Researcher: The target is a bacterial RelE/ParE family toxin from a type II toxin-antitoxin system: MPSKKVGLHEAAFAEAQAAYDWYATRNPAAAAAFIDELDHAIEQIGMFPDTGPSHLSGTRRYVMRRFPFTVIYRERERTIEIVAVAHARRRPGYWKERLKH

The starting binder is a nanobody: QVQLQESGGGLVQAGGSLRLSCAASGRTLPITVIGWFRQAPGKEREFVAAVNWRSGKTYYADSVKGRFTISRDNAKNTVFLQMNSLKPEDTAVYYCAGQYGASRVRSPDFYNYWGKGTQVTVSS

A model of the two together, with the target as the first chain:
Amino acid sequence: MPSKKVGLHEAAFAEAQAAYDWYATRNPAAAAAFIDELDHAIEQIGMFPDTGPSHLSGTRRYVMRRFPFTVIYRERERTIEIVAVAHARRRPGYWKERLKH
Amino acid sequence: QVQLQESGGGLVQAGGSLRLSCAASGRTLPITVIGWFRQAPGKEREFVAAVNWRSGKTYYADSVKGRFTISRDNAKNTVFLQMNSLKPEDTAVYYCAGQYGASRVRSPDFYNYWGKGTQVTVSS
Repeated sequence: MPSKKVGLHEAAFAEAQAAYDWYATRNPAAAAAFIDELDHAIEQIGMFPDTGPSHLSGTRRYVMRRFPFTVIYRERERTIEIVAVAHARRRPGYWKERLKH
Repeated sequence: QVQLQESGGGLVQAGGSLRLSCAASGRTLPITVIGWFRQAPGKEREFVAAVNWRSGKTYYADSVKGRFTISRDNAKNTVFLQMNSLKPEDTAVYYCAGQYGASRVRSPDFYNYWGKGTQVTVSS
């Protein structure tokens, strides 16, 4: 079944890296679990992009179950772009500028 | 973001062996799948083998099954491709590539990062 390549906006990559680093220095088991769940999210988003709940500005979301992060993504013609790995305490929609081409 | 560096290529006689290495540099967000692709002059880049970093699951092209083995270093961000029983048709530039997610592991279009390649030449 056709899936689309998943890419990360550079700022979303930075957010994921920062979260991983934060957990890794404090609780290595949590860091491993964070990456496991992020990997799962990426796979689900690539295979089933239309199943994520609608979110702001034409994006969709994948809410991580064990961590206070939501993966914000949008479907492009040939790819799925993850525009944010958003911590729950961040202002809703702070990532909207990343949607510009 | 992520940089991949291949090493271990070279010239070898048919029937011989080579071991390729792919190192991911720096503190990087872990990539889900690392794959090896190869491209001979005038041909399309073709899938060789891949491994999932987390699970250890491996994937092989039919043309290399039983001859090539992909593995990962438990302690490092390094993936190895052991190539045995090499044939002249294995001659190519070999590329290491990384993919977020495990969708379409065999398709080069699904890989986000690529190394610069290492030449493997198998003489008869």

Where do they meet?

Modeller: On a mostly helical face of the target, beside a short strand. Every structure and binding outcome here comes from prediction rather than measurement, and numbering is sequential along each chain, without an antibody scheme.

In the nanobody's CDR1, L29 rests on target F13, A16 and Q17, P30 meets I35, and T32 hydrogen-bonds to D39. R54 in CDR2 forms salt bridges with target D36 and D39. In CDR3, Y100 lies against target L8, F13 and I42, F110 covers S3, K4 and K5, and N112 hydrogen-bonds to the backbone of V6.

Researcher: Taking that design as the parent sequence, is T28->D + L29->M + R54->S beneficial, detrimental or neutral?

Modeller: Strongly detrimental, by prediction. The mutant has no reliable docking position. Serine cannot replace R54's salt bridges to target D36 and D39, methionine changes the fit against F13, and aspartate adds charge near Q17. Any of these could contribute.

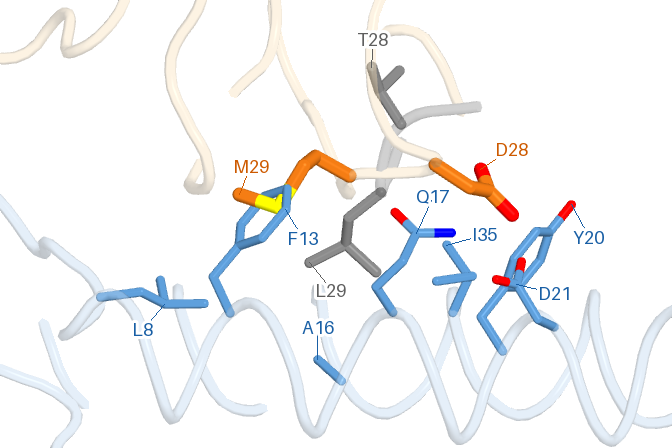
L29->M + T28->D laid onto the parent's pose near target F13, A16 and Q17, with old side chains gray, new ones orange and target residues blue. Throughout, dashed lines are the polar contacts of just the one model drawn; only those that persist from model to model count as bonds in the text.

Researcher: Is Y100->A + D109->R + N112->P worth synthesizing for tighter binding?

Modeller: No, it is predicted to bind far worse, with no convincing pose. Alanine removes the ring against target L8, F13 and I42. Proline lacks N112's hydrogen-bonding groups, and arginine reverses a charge near target K5. Their effects cannot be separated.

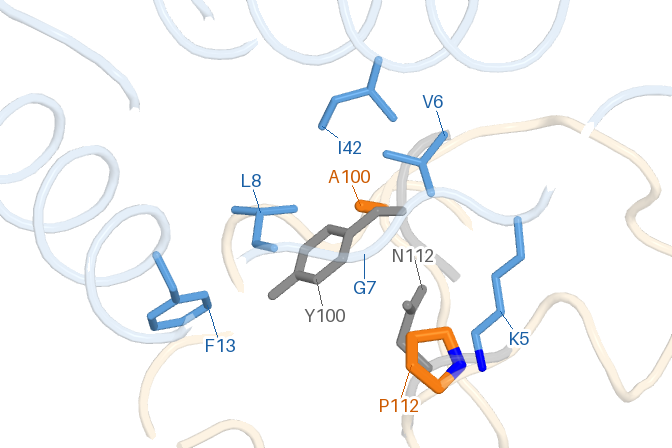
Y100->A + N112->P on the parent's pose, beside target V6, L8, F13 and I42.

Researcher: What's the verdict on L29->I + R104->N + N112->R?

Modeller: Unfavourable, with much weaker predicted binding and an uncertain placement. R104 only grazes target S3, so I suspect the other substitutions. Isoleucine branches closer to the backbone than the leucine against target F13, and arginine puts a long, positive side chain where N112 meets V6.

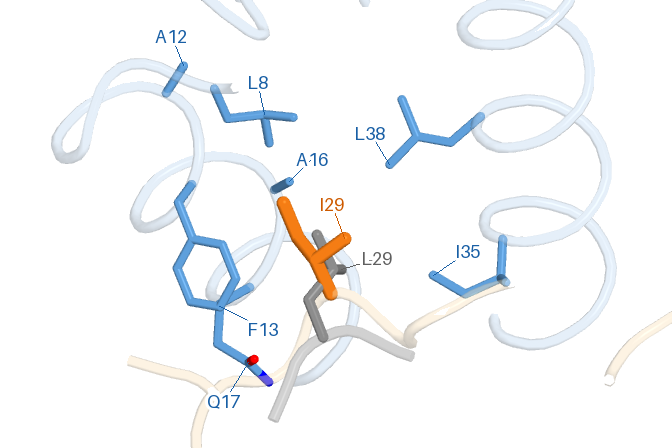
L29->I on the parent's pose, near target F13, A16 and Q17.

Researcher: Does Y100->K + G101->A + S103->P help or harm?

Modeller: It harms predicted binding badly, and the complex is no longer well defined. Lysine brings charge to the hydrophobic patch at target L8, F13 and I42. Binder G101 and S103 make only marginal contact, but replacing them may restrict CDR3's shape.

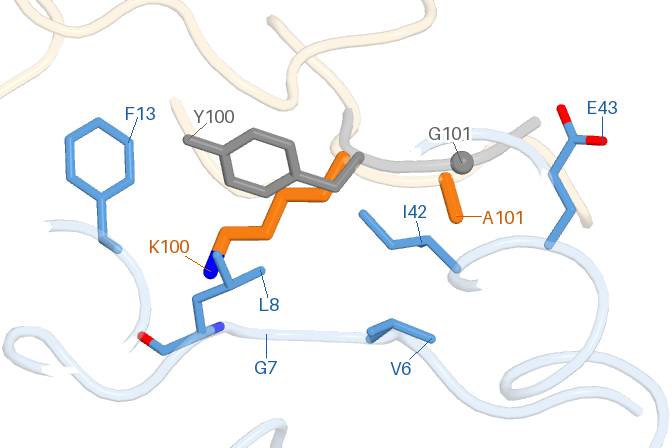
Y100->K + G101->A on the parent's pose, with target L8, F13, I42 and E43.

Researcher: True or false: Y100->R + G101->S favors binding relative to the parent sequence.

Modeller: False; it is expected to disfavor binding heavily, leaving no dependable pose. Again a charge replaces the ring on target L8. That suggests a need for nonpolar contact, although both mutants also lose the glycine beside target I42 and E43.

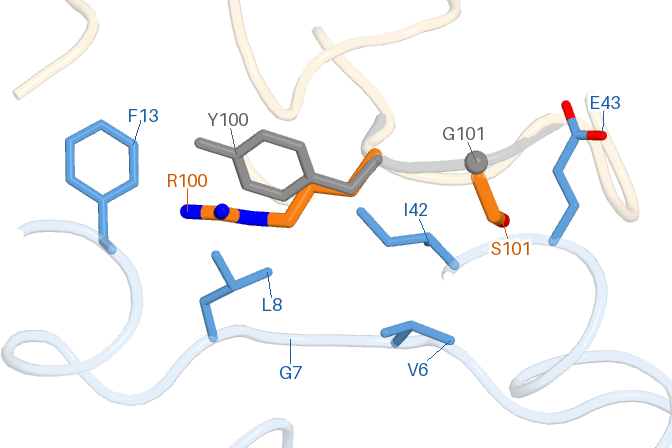
Y100->R + G101->S on the parent's pose, with target L8, F13, I42 and E43.

Researcher: How does P30->L compare with the parent sequence in affinity?

Modeller: It outperforms it in the prediction. Proline rests on target I35, whereas leucine reaches L8, F13, L38 and I42, probably filling that hydrophobic hollow more completely. Binder N112 also gains contact with target K5. The improvement comes despite binder V2 leaving F13, and L29 losing its A16 contact and backbone hydrogen bond to Q17. This mutant becomes the parent sequence.

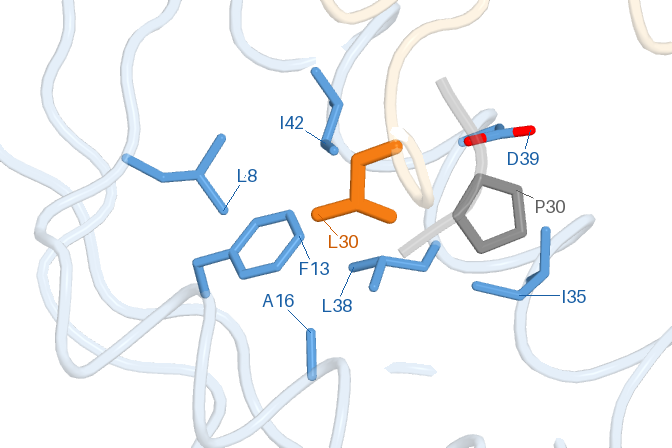
P30->L among target L8, F13, L38 and I42.

Researcher: Which label fits L29->K: beneficial, detrimental or neutral?

Modeller: Detrimental, with a large predicted loss and no trustworthy pose. L29 now nestles among target F13, Q17, Y20 and I35. This lone substitution suggests that the largely nonpolar surface accommodates a charged amine poorly.

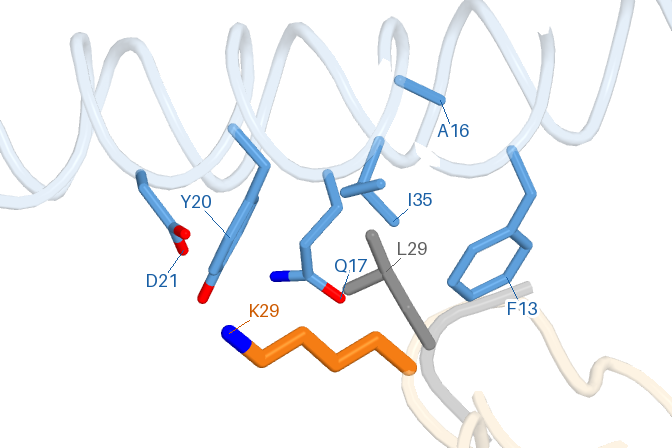
L29->K on the parent's pose, near target F13, Q17, Y20 and I35.

Researcher: Is Y111->D worth making?

Modeller: No, its expected binding is far weaker. The nanobody docks differently, and the aspartate has no consistent target contact. Y111 only brushes target K5, so lost contacts hardly explain this. Perhaps the ring supports CDR3's own fold.

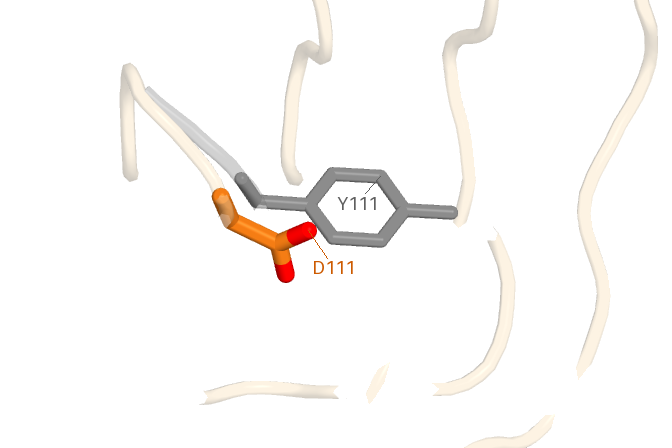
Y111->D with the old binder laid onto the new pose and no target residue close enough to draw.

Researcher: And the verdict on L30->V + R54->I + Y100->F?

Modeller: Unfavourable: predicted binding drops sharply and the docking becomes doubtful. Valine has less reach into the hollow around target L8 and L38, isoleucine cannot keep R54's salt bridge to D39, and phenylalanine removes a hydroxyl from the ring on L8. No single substitution can be blamed from this mutant.

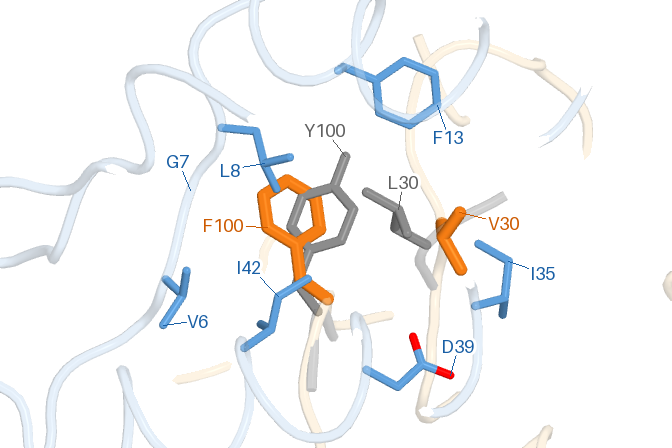
Y100->F + L30->V on the parent's pose, near target L8, F13 and I42.

Researcher: Tell me plainly whether F110->R + N112->D helps or harms.

Modeller: It harms modelled binding severely, with no credible pose. Arginine puts positive charge where F110 lies along target S3, K4 and K5, possibly repelling those lysines. Aspartate lacks asparagine's side-chain hydrogen-bond donor, which may matter at the backbone of target V6.

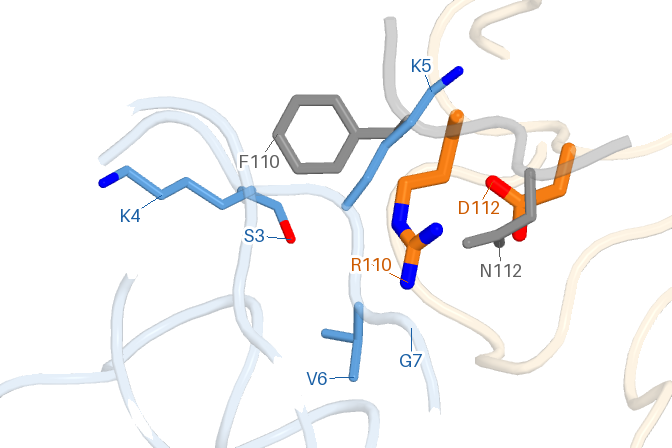
F110->R + N112->D beside target S3, K4, K5 and V6.

Researcher: True or false: Y111->F favors binding.

Modeller: False; predicted binding is about unchanged. Both rings just skim target K5, so the hydroxyl appears dispensable. The parent sequence keeps tyrosine.

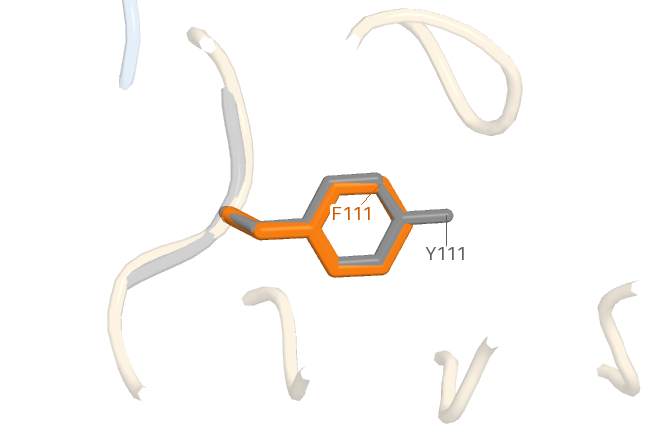
Y111->F, with no target residue close enough to draw.

Researcher: How does A102->T + Y111->E compare with the parent sequence?

Modeller: It falls far short in predicted affinity and has no settled placement. Binder A102 and Y111 are only at the fringe of target E43 and K5, respectively. The result echoes Y111->D, suggesting that an acid suits position 111 poorly, though threonine may contribute.

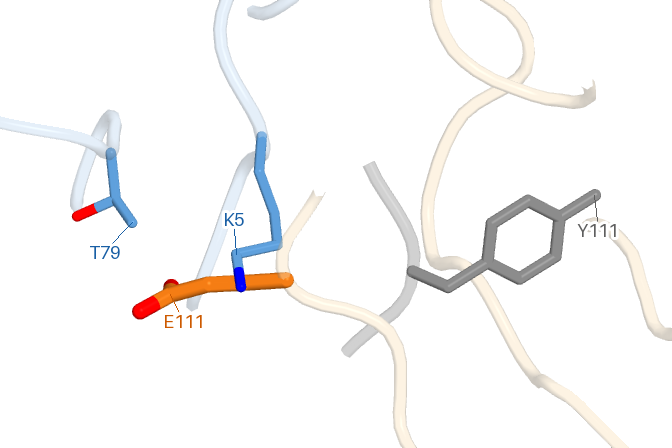
Y111->E on the parent's pose, with target K5 and T79.

Researcher: Is N52->K + Q99->M beneficial, detrimental or neutral?

Modeller: Beneficial, as modelled. Neither original residue holds a target contact, nor does the methionine, but the lysine just reaches target E43, where opposite charges could help. Binder S103 gains contact with target M47, while R54 loses its packing against D39 and R104 against S3. Credit belongs to the pair, and both enter the parent sequence.

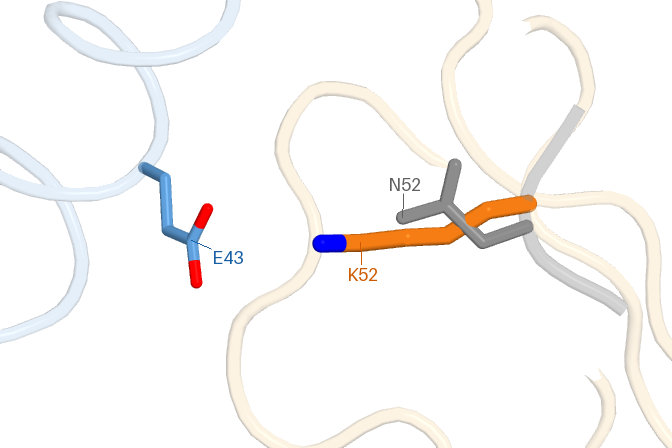
N52->K beside target E43.

Researcher: Is Y100->F alone worth synthesizing?

Modeller: Probably not; predicted binding is much the same. Phenylalanine keeps the contact with target L8 and adds V6, so the ring seems sufficient without its hydroxyl. That points toward L30->V or R54->I in the earlier triple mutant, although its parent sequence differs. Tyrosine stays.

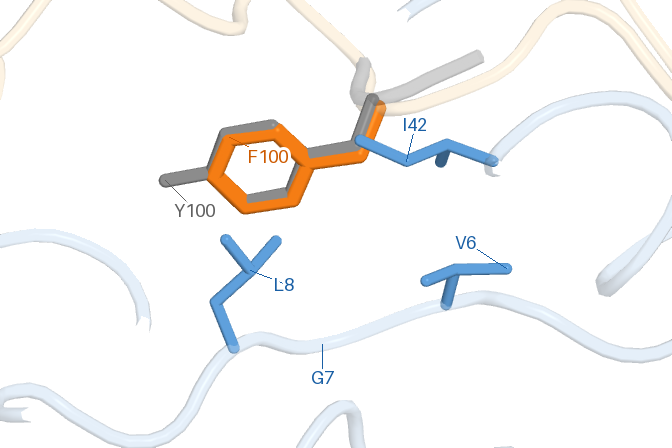
Y100->F near target V6, L8 and I42.

Researcher: What's the verdict on T28->I + T32->F + V105->I?

Modeller: Favourable: predicted binding improves. In this parent sequence T32 hardly reaches target D39, whereas phenylalanine lies against I35, L38 and D39. Binder I28 gains a glancing contact with target F13, and position 105 still has no stable contact. R54's salt bridge moves from target D39 to D36, Y111 gains a backbone hydrogen bond to K5, and L30 leaves I42. The new ring is the likeliest contributor, but its effect is not isolated. All three join the parent sequence.

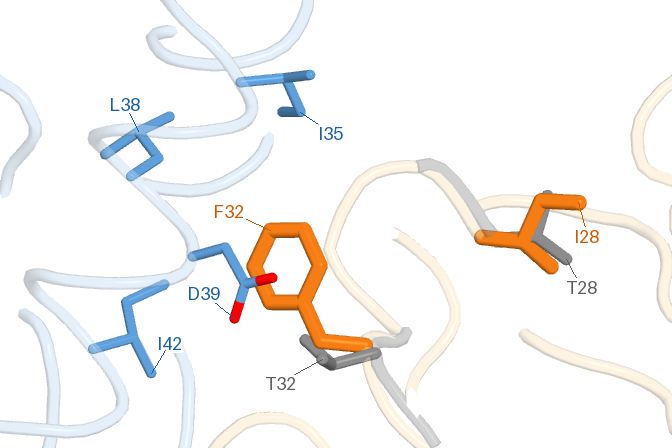
T32->F + T28->I, with target I35, L38, D39 and I42.

Researcher: Does Y111->I help or harm?

Modeller: Neither, really, in the prediction. The backbone hydrogen bond to target K5 gives way to a faint contact without evident cost. With phenylalanine and isoleucine both tolerated, position 111 seems to need hydrophobic bulk, aromatic or otherwise. The parent sequence is unchanged.

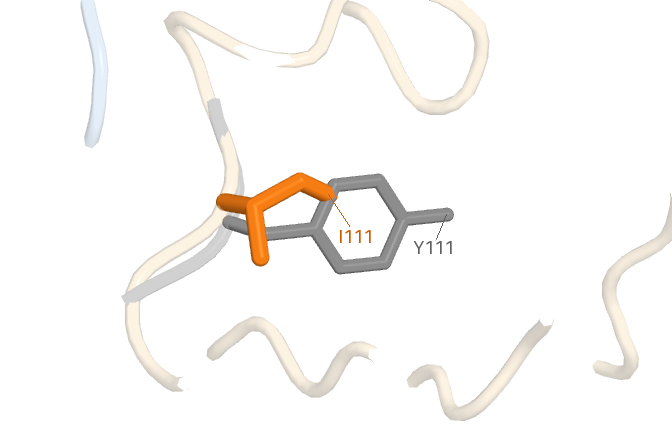
Y111->I, with no target residue near enough to show.

Researcher: True or false: R54->E + N112->D favors binding.

Modeller: False; computed binding is far poorer, with no reliable pose. R54 lies against target I35 and D39 and pairs with D36, so glutamate probably turns attraction into repulsion. N112->D may also disturb the hydrogen bond to target V6.

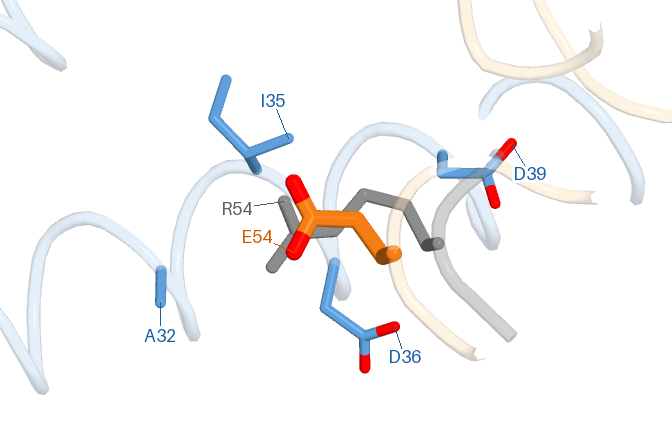
R54->E on the parent's pose, near target I35, D36 and D39.

Researcher: Which design is best overall?

Modeller: The one carrying T28->I + P30->L + T32->F + N52->K + Q99->M + V105->I, predicted to bind far better than the start, with a confidently modelled interface: QVQLQESGGGLVQAGGSLRLSCAASGRILLIFVIGWFRQAPGKEREFVAAVKWRSGKTYYADSVKGRFTISRDNAKNTVFLQMNSLKPEDTAVYYCAGMYGASRIRSPDFYNYWGKGTQVTVSS

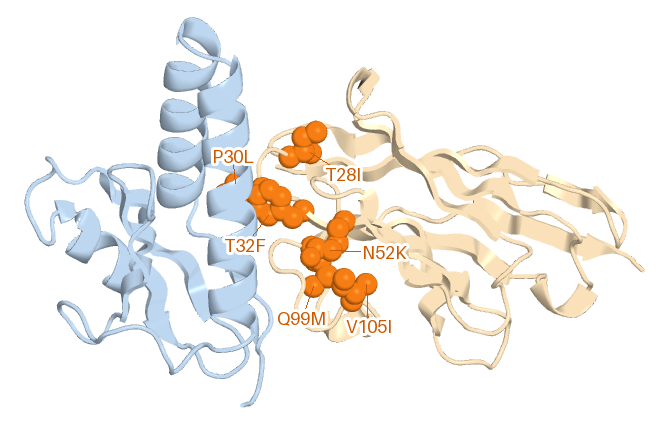
The final complex, with the target pale blue, the binder pale orange and side chains that differ from the start as orange spheres.

Researcher: What does this target want from a binder?

Modeller: The predictions favor a hydrophobic centre with positive charges around it. Binder L29, L30 and F32 cover the surface formed by target L8, F13, A16, Y20, I35 and L38, with leucine at 30 the only improvement shown in isolation. Position 100 takes either tyrosine or phenylalanine against target V6 and L8.

In the final model, binder R27, K52 and R54 form salt bridges with target E10, E43 and D36, respectively. Binder F110 lies along target S3 to K5, N112 hydrogen-bonds to the V6 backbone, and position 111 accepts a bulky hydrophobic residue.

The predictions disfavor lysine at 29 and aspartate at 111. On the less certain evidence of combined substitutions, they also argue against a small or charged residue at 100 and against replacing R54, G101, F110 or N112.